Interviewer: The binder covers a patch of helix, strand and loop on a hydrolase from Rickettsiales.

The target sequence is: MTKNEILSYPEVKSLDSQCKKLVVLLHGLGSDGNDLIGLAPLMSREFPDCHFIAPHGVEKFDSAPYGRQWFSLNNRNPDYVRELVAKNTGLVTDIIQKKQAELNLTNKDTILIGFSQGTMMGLYLNFIQKEPFDSMVGFSGRLIAPQECINKTTPVCVIHGELDDVVDVSSMDETVEYLEKYDIPYSKYKIPNLTHSIDDRGIQFAIKFIKIGYYID

The starting minibinder, 64 residues long, is: MEELSFEEIKKAVKDLEENYTPELRGEVDERVDEFKEMIKTQDFTRLEKAILQYAILGLEMKME

Here is the predicted structure of the unmutated complex.
Amino acid sequence: MTKNEILSYPEVKSLDSQCKKLVVLLHGLGSDGNDLIGLAPLMSREFPDCHFIAPHGVEKFDSAPYGRQWFSLNNRNPDYVRELVAKNTGLVTDIIQKKQAELNLTNKDTILIGFSQGTMMGLYLNFIQKEPFDSMVGFSGRLIAPQECINKTTPVCVIHGELDDVVDVSSMDETVEYLEKYDIPYSKYKIPNLTHSIDDRGIQFAIKFIKIGYYID
Amino acid sequence: MEELSFEEIKKAVKDLEENYTPELRGEVDERVDEFKEMIKTQDFTRLEKAILQYAILGLEMKME
Repeated sequence: MTKNEILSYPEVKSLDSQCKKLVVLLHGLGSDGNDLIGLAPLMSREFPDCHFIAPHGVEKFDSAPYGRQWFSLNNRNPDYVRELVAKNTGLVTDIIQKKQAELNLTNKDTILIGFSQGTMMGLYLNFIQKEPFDSMVGFSGRLIAPQECINKTTPVCVIHGELDDVVDVSSMDETVEYLEKYDIPYSKYKIPNLTHSIDDRGIQFAIKFIKIGYYID
Repeated sequence: MEELSFEEIKKAVKDLEENYTPELRGEVDERVDEFKEMIKTQDFTRLEKAILQYAILGLEMKME
């Protein structure tokens, strides 16, 4: 991966003059930050104090000369996938921490939103933190559980289309089981007649979920 | 008005969500309104209120 691709990701500045929160958008396999940054204008009116970034996946996509990925899925053995996710957490953390420092924010001010593989990466990253994020929203993903769940505080929102033919909706049940095991606050939304995508129903649910977390602070 | 503990409301919301069918919409709507009033009027911590609101949000979307 090139240095410019890692350091030059799309972002949307807060509408308010004082930025109070950072939203990190984690795209799906084979996509990039230019795709998922499109959520920012859909959400910014409801969160005028939020700065949005959509980093590019830390690896080139395995299956095409363009697009990015967070980790390889060529070998789907669960222990191997966990090793690959774990290997790349440092790079993702570095991107987030650099922006946090620029904005004078910390994990408690940071919201993770993932789609598909971005949700897999975001959930893993969330559960290994010593310092909790504000919230974690996962679209259309599944759990790649770390060996130890360290962060049991960050509220988690799982949103999934019932007709998803890329990541089966039963993956939501596995994630919810994990959240309940560790008594992690959560909301879930199984969206009727939706395949592997994000629609307005999911966006509105995520907005409502995130607003609850603003109250906790 | 009825008063329930944090754990009782949390369990009740989860039970309603797990057993929800569209035929129950009216009854569940009324019960959700009662839970929202309890959250508003009873002495719950900010964290407790948020946890109950996360649970209610999930139930409300299943009702959509």

How should we read the results?

Designer: Every structure and outcome here is computed rather than measured, so all are unverified predictions. Each step is compared with the baseline, the best design so far.

Interviewer: Is a binder with Lys10Leu + Tyr54Met worse than the start?

Designer: Yes, it is predicted to bind far worse. Originally, Lys10 forms a salt bridge with target Asp183, while Tyr54 lies against target Pro155, Pro185, Phe209 and Ile212 and makes a backbone hydrogen bond to Ser187. The variant has no reliable placement. Losing the charge, the ring or both could be responsible.

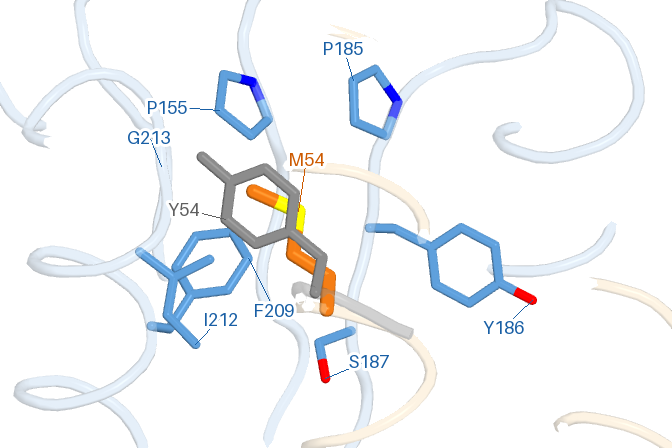
Tyr54Met, with the old side chain gray, the new one orange and target residues blue, including Pro155, Pro185, Phe209 and Ile212. In every panel, a dashed line is a polar contact in that particular model; the text follows the consensus of the predictions, so the two can differ.

Interviewer: Does Lys10Arg + Ala50Phe improve the fit?

Designer: No, predicted binding is about the same, so the baseline stays. Arg10 keeps the bridge to target Asp183, and Phe50 reaches target Pro185 as well as Ile216, which alanine already touches. Neighbouring contacts shift, but the extra bulk brings no clear benefit.

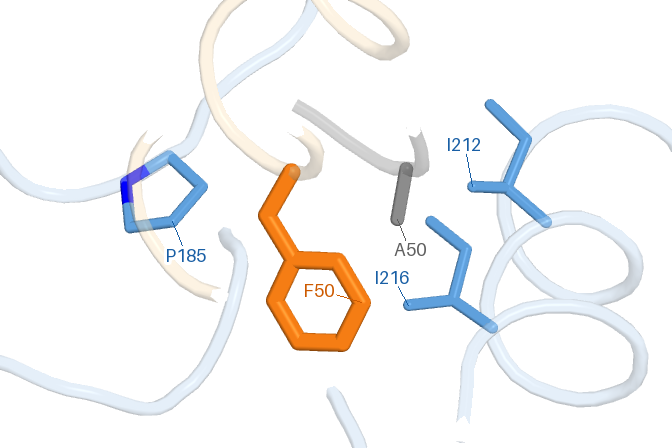
Ala50Phe beside target Pro185, Ile212 and Ile216.

Interviewer: Would Leu57Ser improve, impair or maintain binding?

Designer: It likely impairs it severely. Leu57 nestles among target Phe205, Lys208, Phe209 and Ile212. Small, polar serine probably cannot cover that largely greasy surface, and no dependable binding arrangement emerges.

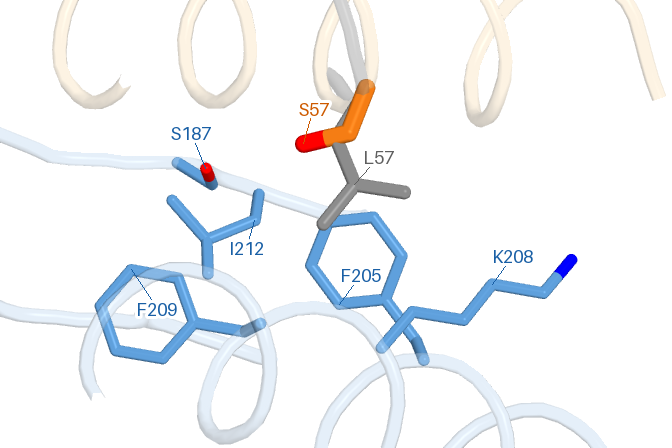
Leu57Ser laid onto the earlier design's pose, near target Phe205, Lys208, Phe209 and Ile212.

Interviewer: How would Leu47Val + Tyr54Phe change the interaction?

Designer: It is predicted to weaken it, leaving the binder's position uncertain. Leu47 has no steady target contact, which casts suspicion on the lost hydroxyl of Tyr54, but this step cannot separate the mutations.

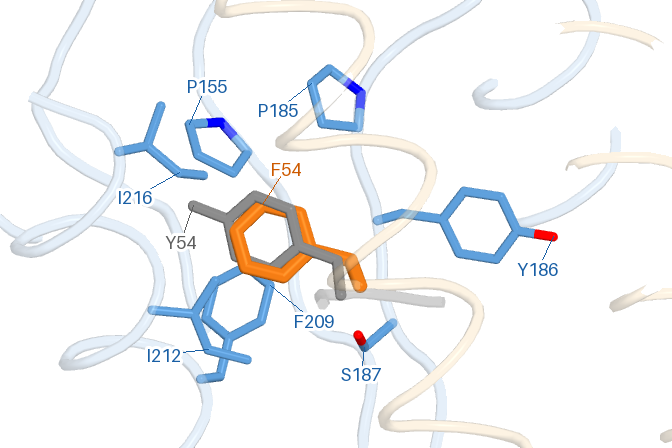
Tyr54Phe among target Pro155, Pro185, Phe209 and Ile212.

Interviewer: How would you characterise Leu57Val?

Designer: Neutral in the prediction, so leucine stays. Valine loses target Phe209 but keeps Phe205, Lys208 and Ile212, with some contacts rearranging elsewhere. A smaller side chain seems acceptable here if it remains hydrophobic.

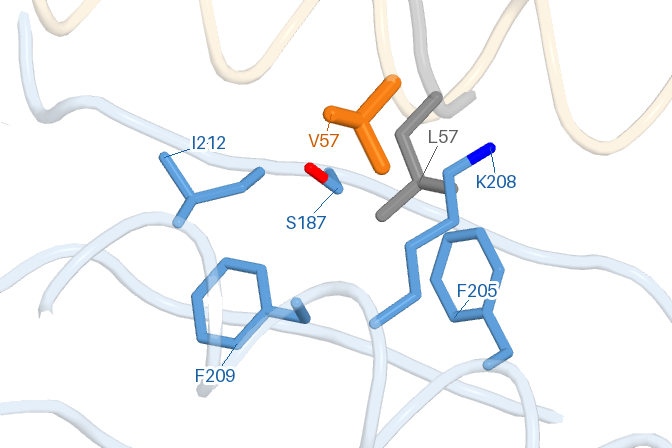
Leu57Val facing target Phe205, Lys208, Phe209 and Ile212.

Interviewer: Is Leu57Glu worse than the baseline?

Designer: Yes, it is expected to bind less well, and it cannot be placed with confidence. Glutamate might seem a partner for target Lys208, but burying its charge against the phenylalanines that leucine covers is probably too costly.

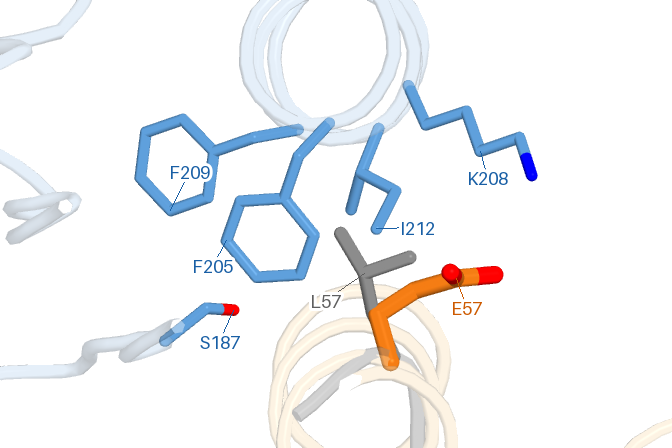
Leu57Glu laid onto the earlier design's pose, near target Phe205, Lys208 and Phe209.

Interviewer: Does Gln53Leu + Met61Ile improve complementarity?

Designer: Yes, predicted binding improves greatly, and this becomes the baseline. Where Gln53 touches target Ile212, Leu53 meets Tyr215 and Ile216, suitable partners for a nonpolar side chain. Ile61 keeps methionine's contacts with target Tyr189 and Phe205, and is less flexible. Binder Leu47 and Ala50 also settle onto target Pro185, Ala50 leaving Ile216, and binder Ile51 reaches target Asp183. Neither mutation can take the credit alone.

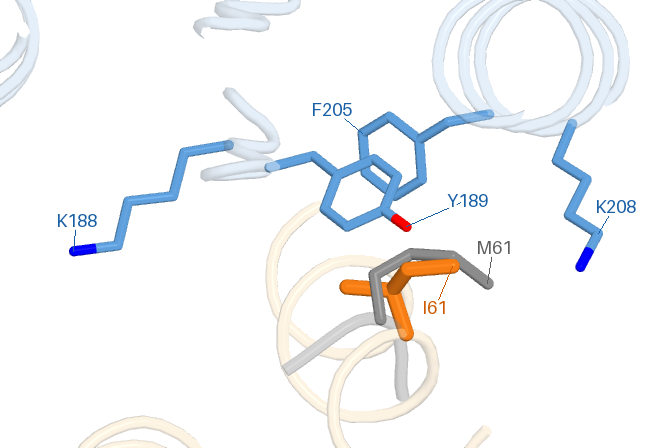
Met61Ile beside target Tyr189 and Phe205.

Interviewer: What is your estimate for Ile51Leu?

Designer: It likely impairs binding. Ile51 touches target Asp183 and Pro185, whereas leucine keeps only Pro185, and the salt bridge from binder Lys14 to target Glu180 disappears. The two side chains are isomers, so branching appears to matter.

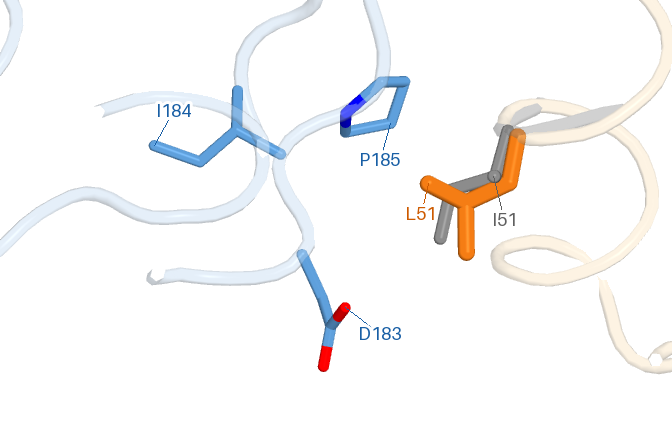
Ile51Leu beside target Asp183, Ile184 and Pro185.

Interviewer: What would Leu47His do to the interaction?

Designer: It is predicted to strengthen it, and His47 joins the baseline. Histidine preserves leucine's contact with target Pro185 and adds a hydrogen bond to the backbone of Asp183. This loop seems to suit a residue that can both pack and bond.

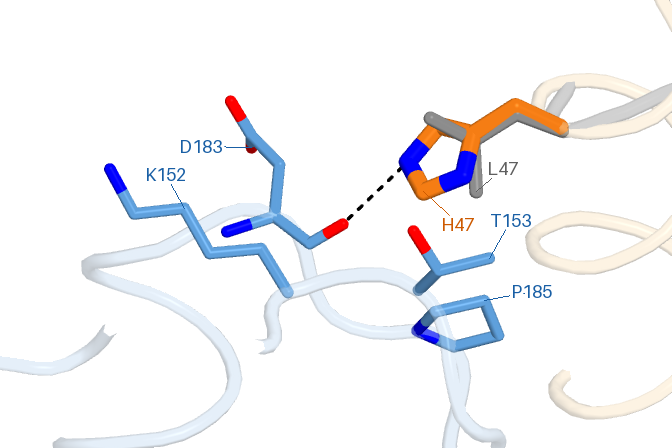
Leu47His near target Lys152, Thr153, Asp183 and Pro185.

Interviewer: Characterise the effect of Ile51Lys.

Designer: Very unfavourable: predicted binding suffers badly. Lysine still touches target Pro185 and gains a salt bridge with Asp183. However, binder Lys14 loses its bridge to target Glu180, and binder Tyr54 loses a hydrogen bond that it makes in the baseline to the backbone of target Gly213. The new pairing may come at the expense of the wider fit.

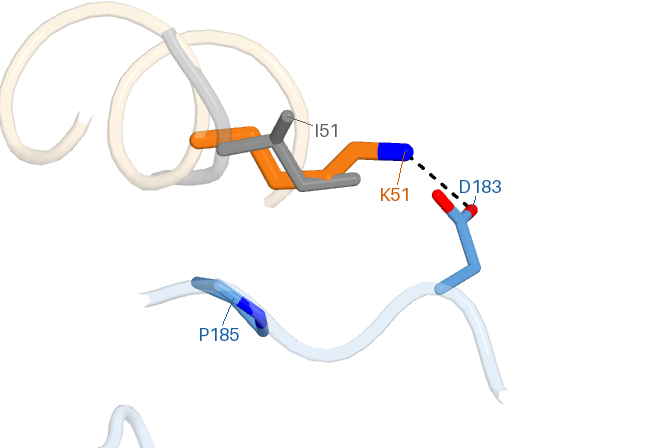
Ile51Lys beside target Asp183 and Pro185.

Interviewer: Does Ile51Pro + Leu57Val bind worse than the baseline?

Designer: Yes, far worse in the prediction. The original residues rest on target Pro185 and the patch around Phe205, respectively, while the variant finds no convincing position. Since Val57 alone is tolerated on the starting design, the likelier culprit is proline distorting the binder's third helix.

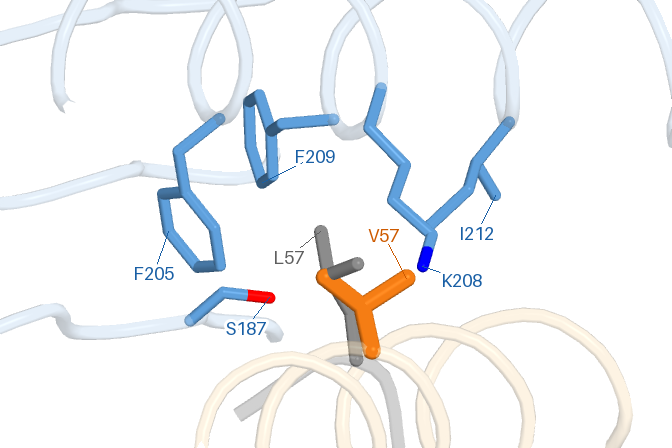
Leu57Val near target Phe205, Lys208, Phe209 and Ile212.

Interviewer: Does His47Phe make a better match with the target?

Designer: No, modelled binding worsens. Phenylalanine keeps target Pro185 and adds Thr153, but cannot hydrogen-bond to the Asp183 backbone. That supports the idea that histidine's advantage lies in its polar bond.

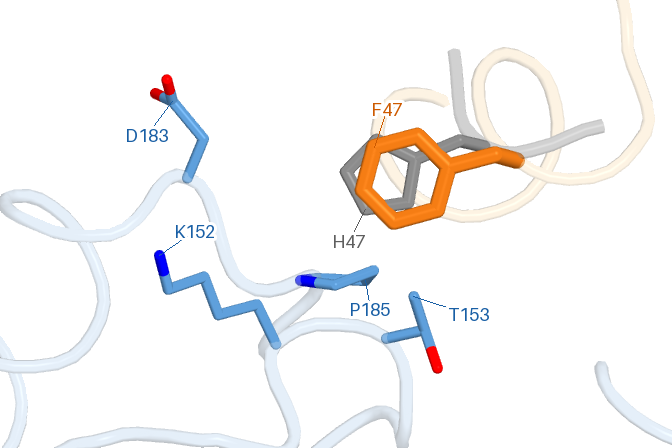
His47Phe near target Thr153, Asp183 and Pro185.

Interviewer: Do you expect Tyr54Arg to help, hurt or make no difference?

Designer: It likely hurts binding. Arginine retains target Pro155, Phe209 and Ile212 and the backbone bond to Ser187. It loses Pro185 and Tyr186, both touched by tyrosine in this baseline, and bonds to the backbone of Phe209 instead of Gly213. A flexible, charged chain probably fills this site less well than the ring.

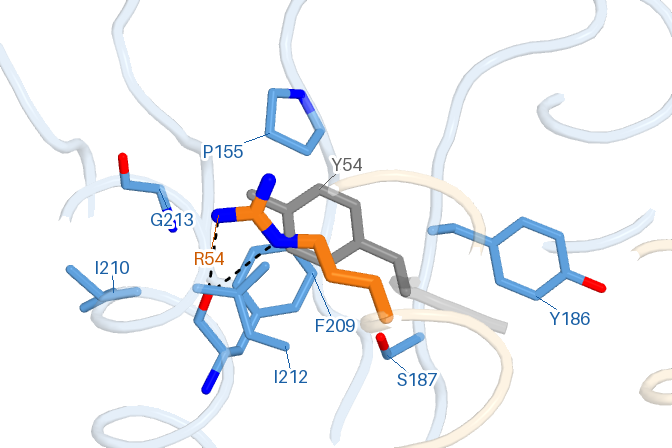
Tyr54Arg among target Pro155, Tyr186, Phe209, Ile212 and Gly213.

Interviewer: How would Glu64Ile alter binding?

Designer: It is predicted to weaken it sharply. Glu64, at the binder's tail, forms a salt bridge with target Lys208, which isoleucine merely grazes. The charge pairing appears important even at the end of the chain.

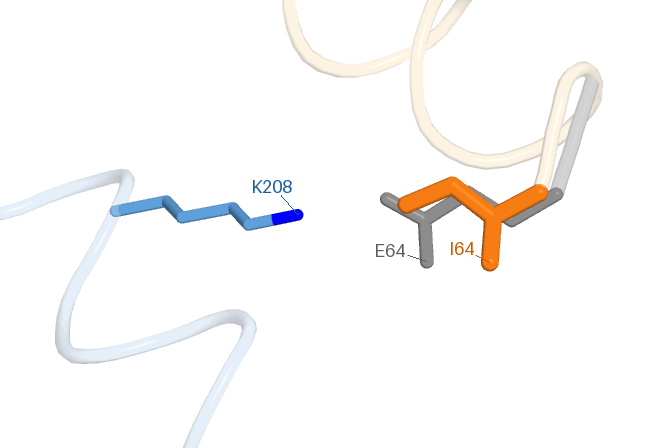
Glu64Ile beside target Lys208.

Interviewer: How would you describe the effect of Tyr54Arg + Ile61Trp?

Designer: Strongly unfavourable for predicted binding. Arg54 makes the same trades as before. Trp61 keeps target Tyr189 and Phe205, hydrogen-bonds to Tyr189 and spreads onto Gln204 and Lys208, yet binder Lys14 loses target Glu180. The drop exceeds that for arginine alone, suggesting that tryptophan's bulk unsettles the interface, at least in this pairing.

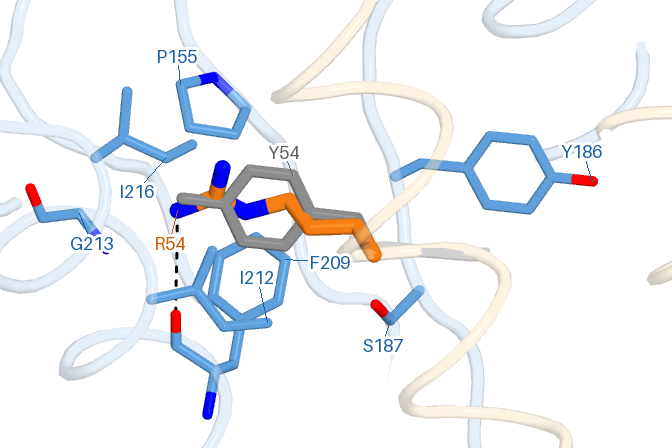
Tyr54Arg near target Pro155, Ser187, Phe209 and Ile212.

Interviewer: Is Ala50Ile + Ile51His worse than the baseline?

Designer: Yes, predicted binding is far worse. Both positions keep target Pro185. Ile50 adds Ile216, and His51 touches Asp183 and Ile184 while bonding to the Asp183 backbone. But binder His47 loses its own bond there, and both it and binder Tyr54 come off Pro185. The larger residues may crowd out useful neighbours.

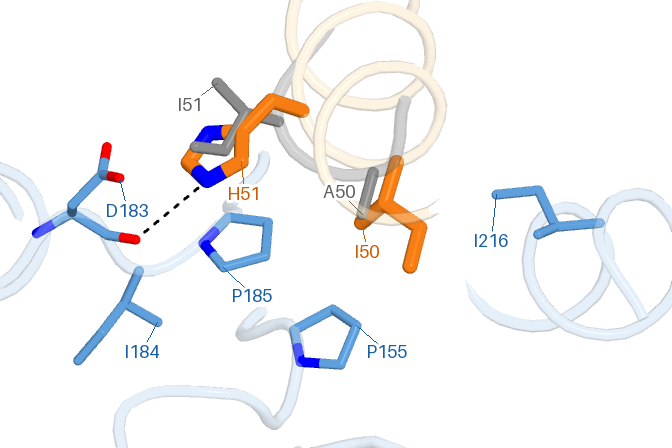
Ala50Ile + Ile51His near target Asp183, Ile184, Pro185 and Ile216.

Interviewer: Which design comes out best overall?

Designer: The one carrying Leu47His + Gln53Leu + Met61Ile. It is predicted to bind far better than the start, with a confidently modelled interface.

Its sequence is: MEELSFEEIKKAVKDLEENYTPELRGEVDERVDEFKEMIKTQDFTRHEKAILLYAILGLEIKME

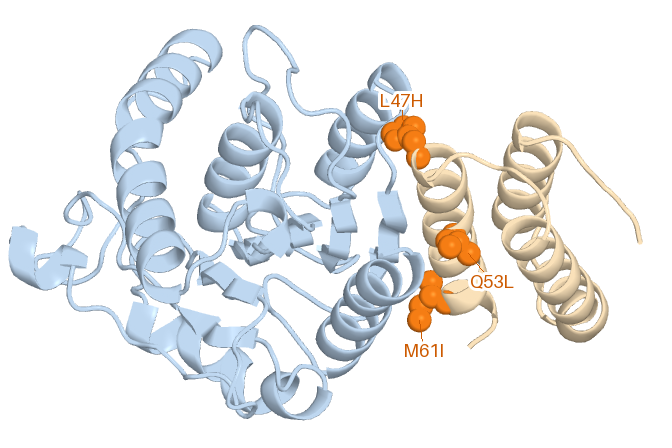
The whole final complex, with the target pale blue, the binder pale orange and the side chains changed by Leu47His + Gln53Leu + Met61Ile as orange spheres.

Interviewer: What does this target want from a binder?

Designer: The predictions favour a helix with a hydrophobic face and polar anchors around it. Binder Tyr54 sits centrally, between target Pro155, Pro185, Phe209 and Ile212. Position 57 needs a nonpolar side chain such as leucine or valine. Leu53 and Ile61 are favoured as a pair, the first covering target Ile212, Tyr215 and Ile216, the second Tyr189 and Phe205. At the target loop holding Asp183 and Pro185, the preferences are isoleucine at binder position 51 and a hydrogen-bonding histidine at 47, while alanine suffices at 50. Binder Lys10, Lys14 and Glu64 pair with target Asp183, Glu180 and Lys208, respectively.

The predictions argue against polar residues at 57, replacing Tyr54 or Ile51, and removing the charge at 64. They also discourage gaining a contact in one place while breaking established hydrogen bonds or salt bridges in another.